Engineer: The target is a cysteine hydrolase: MNKVYTIEAKPYSFEFELETTALIIIDMQRDFCAPGGFGEKLGNDITLTRSIIPTIKTVLEVAREKGMMVIYTREGHRLDLSDCPPSKLKRGSKQGAGIGDEGPMGRILIRGEYGHDIVDELKPVEGEVIIDKPGKGSFYQTDLEVILNNKGITHLLVAGVTTHVCVQTTIREANDRGFDCLLLEDCSAAFDPKDHEDSIHMINQQGGIFGWTAPSKNLLVALED

The starting binder is a nanobody: ELQLVESGGGLVQAGGSLTVSCAASGRPLDHFASAWSRQAPGKERELVAGINLKDRTTYADTVKGRFTISRDNAKNTLYLQMNSLKPEDTAMYYCAAGLVLSPITLERLDYWGQGTQVTVSG

Structure prediction before any mutation:
Amino acid sequence: MNKVYTIEAKPYSFEFELETTALIIIDMQRDFCAPGGFGEKLGNDITLTRSIIPTIKTVLEVAREKGMMVIYTREGHRLDLSDCPPSKLKRGSKQGAGIGDEGPMGRILIRGEYGHDIVDELKPVEGEVIIDKPGKGSFYQTDLEVILNNKGITHLLVAGVTTHVCVQTTIREANDRGFDCLLLEDCSAAFDPKDHEDSIHMINQQGGIFGWTAPSKNLLVALED
Amino acid sequence: ELQLVESGGGLVQAGGSLTVSCAASGRPLDHFASAWSRQAPGKERELVAGINLKDRTTYADTVKGRFTISRDNAKNTLYLQMNSLKPEDTAMYYCAAGLVLSPITLERLDYWGQGTQVTVSG
């Protein structure tokens, strides 16, 4: 019989078992979280996306200690941009940060480039899953759902960037697919704090219409036993 | 990365009091189980006091009732208040922290400070 863990959360307690739960760390890439990347070239303050790294690190280390499945996602495109919609390219270029343009960390959001990869502090280890996604949501045009189903995963603990874009899109995609998601509030960030707070509100309102939210300490307390 | 720096050690007369502090940086200390340990000359390192994520404290029998461990989350700092000090309390005192600890043991403490010397005379 598997142990049931309980996290104090909004709108109410979130219950999970280690064996059916994965930690998903969304888009903690140098392009979003380090100087000279896509996020900063778009004029965003990366201080907020960097500020959550220590907290994610703690959660990651505990997840590994407990044997929880760990999944990373990376947003990015093929070398030839053949998987990048023209509308996505145009919007980035208009703002001065074109996908595929040269930068100090290689071509922006191109798979295989230094800037596309996960920040060193959160580096994946052998056996952890990496999902390369062309869109904002982690399920669209990826093998994430197949991997989760084959492992018997039914619950997701969610971290990463940005709260209102890839994080929220992933949670909404997961909700439609019947996964129970908990957003770790202090393991996620947006470039504007209001977008972050609004996203948390949208997720946990109406009895958790998309899912649950909680500070990471509540997870750590639950796992201490 | 979590870094721990102790301070506040020194020379104190038997029966006196002293507080040692441990400043944490790089990561929130209250995300870790935290502990004080000590090592006297020629002796093995021993666990003195621990505080878990639920703020529950444990103490070695030799210090129970005399020492108090506490944590100030706003200052990211761990404290050990030592009262009724004895010459046997003379040791290098180390701040330590670890993940997913129940119970808190020396083997499970992954992060360590450099130590601060406490010397109890007389």

Where do they meet?

Analyst: On a mostly helical site, spanning target residues P54 to K66 and S216 to D225. Numbering is sequential along each chain, with no antibody scheme. Every structure and effect on binding here comes from computation, not experiment.

Engineer: Binder H31, in CDR1, rests against target L220. Could H31S give a tighter hold?

Analyst: No, the predicted hold is looser, and no reliable pose emerges. Serine may be too small to replace the ring's packing.

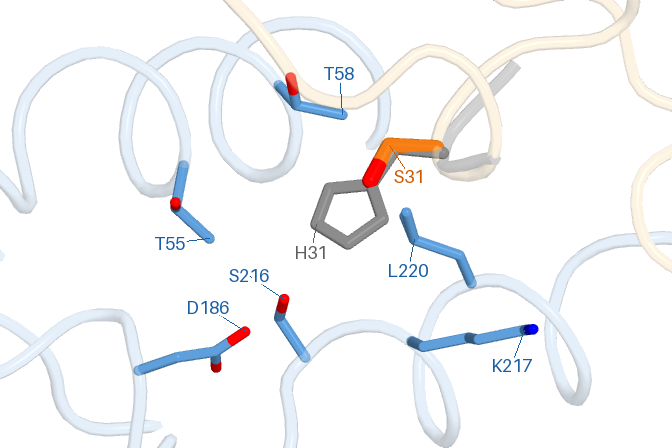
H31S, old side chain gray and new orange, with target residues including T58 and L220 in blue. In every panel, a dashed line is a polar contact in that particular model; the text follows the consensus of the predictions, so the two can differ.

Engineer: Binder L53, in CDR2, touches target L220, V221 and E224, with a backbone hydrogen bond to E224. How does L53D affect affinity?

Analyst: Predicted affinity decreases, and the binder's placement is uncertain. Aspartate probably suits neither the hydrophobic patch nor the acidic E224.

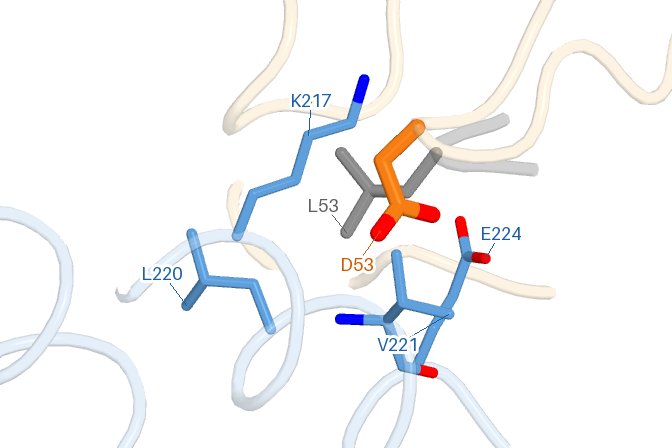
L53D, laid onto the earlier pose, beside target L220, V221 and E224.

Engineer: Binder D30, in CDR1, forms a salt bridge with target K217. Would D30E improve our hit?

Analyst: No, it's predicted to be a lateral change. Glutamate keeps the bridge, so the extra length seems to add little, while binder R27 loses contact with target P54. We keep the starting design.

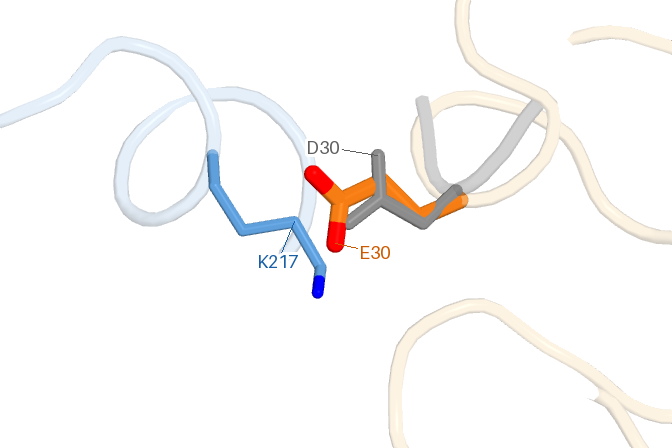
D30E beside target K217.

Engineer: Binder S34, in CDR1, has no lasting target contact. Does binding drop with S34N?

Analyst: No, predicted binding climbs, and this becomes the working design. Asparagine makes no lasting contact either, so its contacts don't explain the gain.

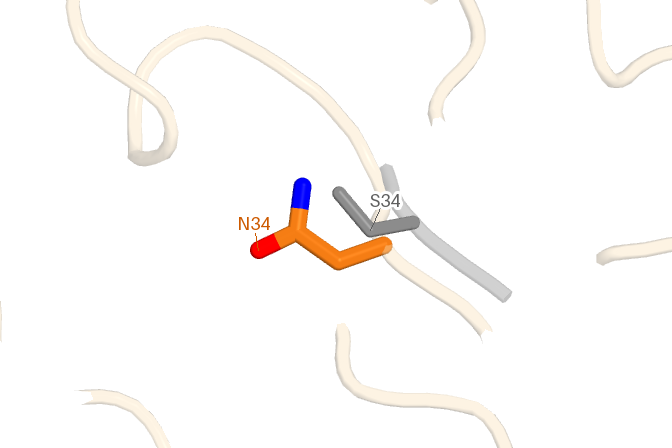
S34N, with no target residue close enough to draw.

Engineer: Could L53M, replacing the leucine against target L220, V221 and E224, tighten the hold?

Analyst: No, the modelled hold is far looser, with no dependable pose. Methionine is hydrophobic too, which suggests that leucine's branched shape matters.

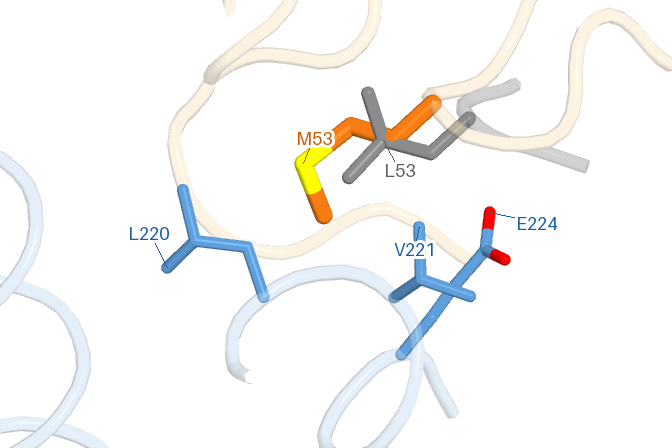
L53M beside target L220, V221 and E224.

Engineer: Binder S102, in CDR3, lies against target D225. What does S102N do to affinity?

Analyst: Computed affinity decreases. Asparagine only grazes D225, and binder L101 loses contact with target E65. The larger side chain may nudge the loop out of place.

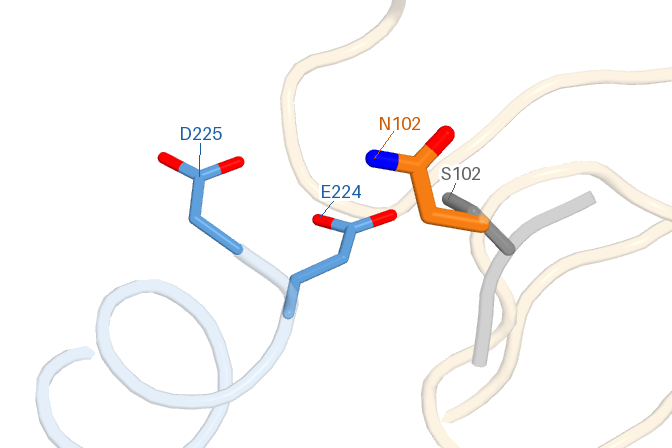
S102N near target E224 and D225.

Engineer: In the working design, that L101 still meets target E65. Would swapping in L101I be an improvement?

Analyst: No, predicted binding is about the same, so leucine stays. Isoleucine touches target E65 and K66, and apparently serves as an equivalent aliphatic group against their carbon stems.

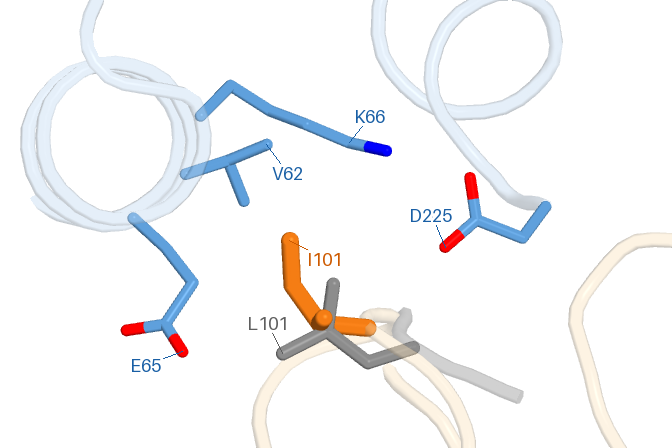
L101I near target V62, E65 and K66.

Engineer: Judge L101Y, at the same contact with target E65. Does binding drop?

Analyst: Yes, predicted binding drops steeply, and the variant has no convincing pose. The aromatic ring may be too bulky here.

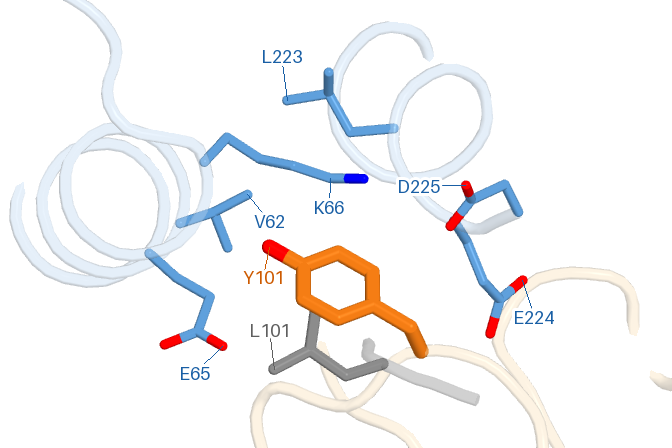
L101Y among target residues including E65, L223 and E224.

Engineer: Binder L53 has its packing on target L220 and V221 and its backbone bond to E224. Could L53P give a tighter hold?

Analyst: No, a much looser one is expected, with the pose unresolved. Proline lacks leucine's reach and a backbone NH, so it could disrupt both packing and loop shape.

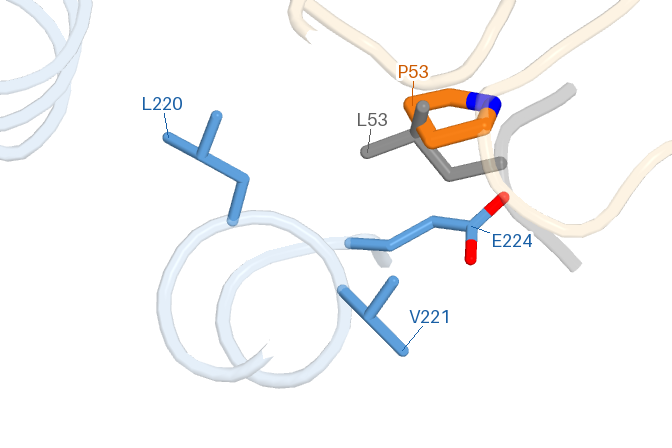
L53P beside target L220, V221 and E224.

Engineer: Evaluate L101N, which puts an amide where leucine touches target E65.

Analyst: Predicted affinity decreases, and no trustworthy pose remains. Asparagine is close to leucine in size, so its polarity is the likely problem.

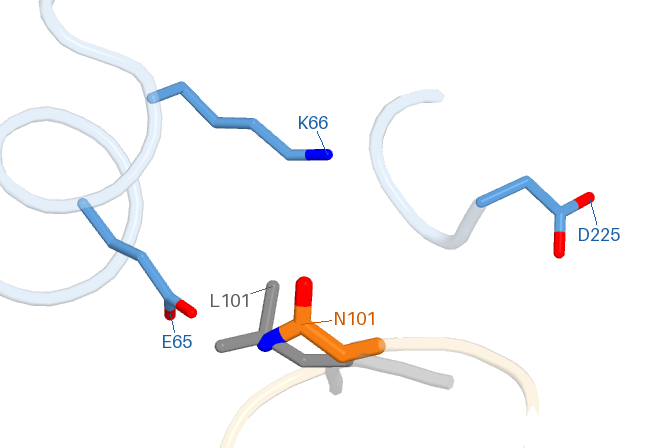
L101N near target E65, K66 and D225.

Engineer: Binder D30 both leans on target K217 and pairs with its charge. Would D30W improve our hit?

Analyst: Yes, it's a predicted improvement, and it joins S34N in the working design. Tryptophan gives up the salt bridge but still lies against K217, plausibly covering the lysine's carbon chain. Binder H31 gains contact with target T55 and a hydrogen bond to T58, which may also help. Those changes appear to outweigh binder R27 approaching the like-charged target K57, and binder H31, L53 and L101 losing target K217, V221 and E65, respectively.

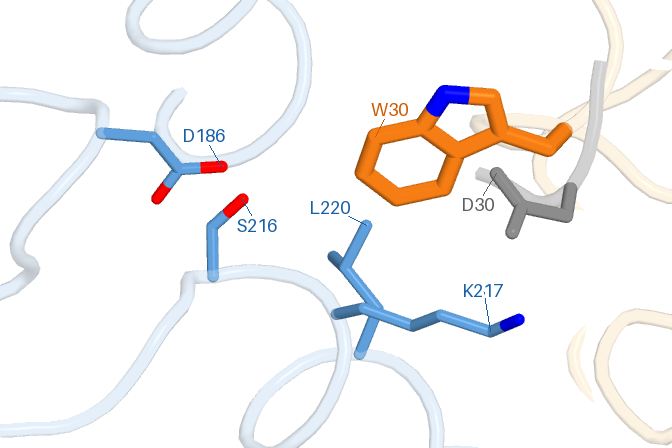
D30W near target D186, S216, K217 and L220.

Engineer: Binder F32, in CDR1, makes no persistent target contact. Does binding drop with F32A?

Analyst: Yes, it drops in the prediction. Alanine makes no persistent contact either. Elsewhere, binder K54 trades target V221 for E224 and a salt bridge to D225, while binder L53 regains V221. These shifts don't clearly explain the loss; phenylalanine may support the loop from within.

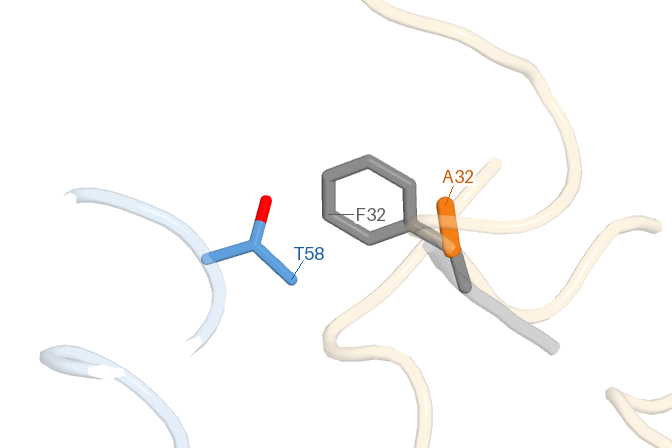
F32A with target T58.

Engineer: Binder N52, in CDR2, sits against target E224. Could N52S tighten the hold?

Analyst: Yes, the predicted hold is far tighter, and the working design takes this mutation too. Serine scarcely reaches E224, but binder L53 gains target K217 and V221, and binder H31 gains target P54. A smaller residue probably lets its neighbours settle closer.

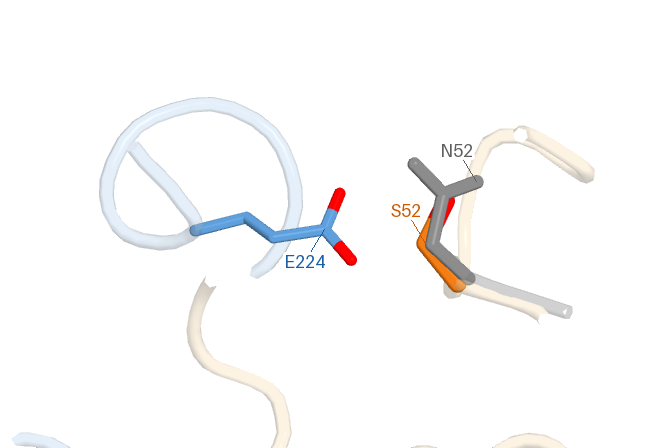
N52S beside target E224.

Engineer: Binder L53 now touches target K217, L220 and V221, keeping its backbone bond to E224. How does L53Y affect affinity?

Analyst: Modelled affinity decreases. Tyrosine keeps that bond but packs only against L220. Binder S52 and K54 gain hydrogen bonds to target E224, while binder S102 loses its backbone bond there. Again, leucine's shape seems to fit best.

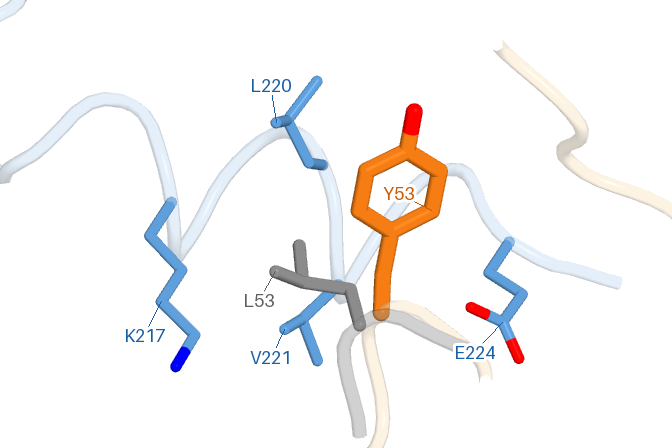
L53Y beside target K217, L220, V221 and E224.

Engineer: Binder L101 now contacts target E65 and E224. Would L101R improve on the working design?

Analyst: No, it's a large predicted setback. Arginine keeps E65 and adds a salt bridge to it, but leaves E224. Binder R27 also gains a bridge, to target E61, though binder E1 approaches that same acid. Binder R27 and H31 lose target P54, and binder L53 loses target K217. Accommodating arginine may shift the whole binder, costing more than the bridges return.

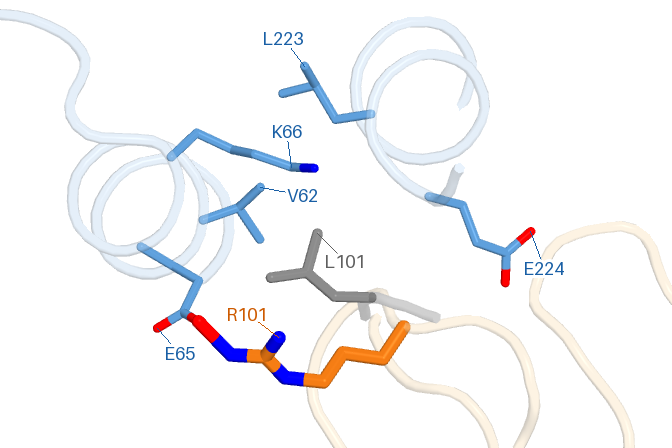
L101R among target residues including V62, E65 and E224.

Engineer: Which design comes out best overall?

Analyst: The one carrying D30W, S34N and N52S, predicted to bind far better than the start, with a confidently modelled interface: ELQLVESGGGLVQAGGSLTVSCAASGRPLWHFANAWSRQAPGKERELVAGISLKDRTTYADTVKGRFTISRDNAKNTLYLQMNSLKPEDTAMYYCAAGLVLSPITLERLDYWGQGTQVTVSG

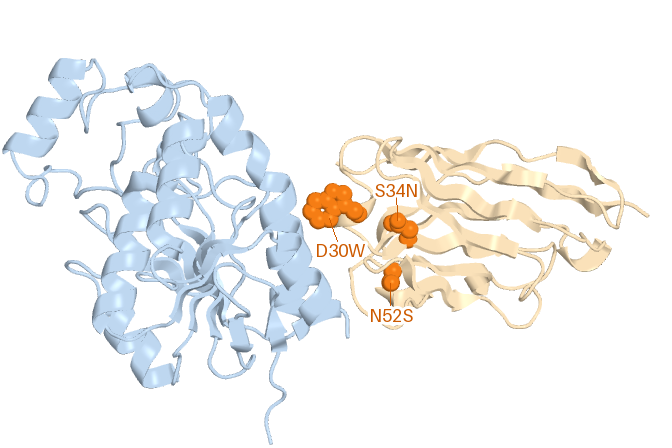
The final complex, target pale blue and binder pale orange, with the mutated side chains as orange spheres.

Engineer: What does this target want from a binder?

Analyst: The predictions favor well-fitted packing on both parts of the site. On one, binder W30 covers target K217, and binder L53 spans target K217, L220 and V221. On the other, binder H31 packs around target T55, binder R27 and H31 hydrogen-bond to target T58, and binder L99 and L101 lie against target E65. Binder K54 and R56 pair with target D225, and binder S102 bonds to target E224 through their backbones, though R27, K54, R56 and L99 are untested by mutation.

In the binder, the predictions favor tryptophan at 30, leucine at 53, a branched aliphatic residue at 101, and serine over asparagine at 52 and 102. They also favor F32 and N34, despite their lack of steady target contact. They disfavor shrinking H31, replacing L53, and putting polar, charged or aromatic groups at 101, even when a new salt bridge results.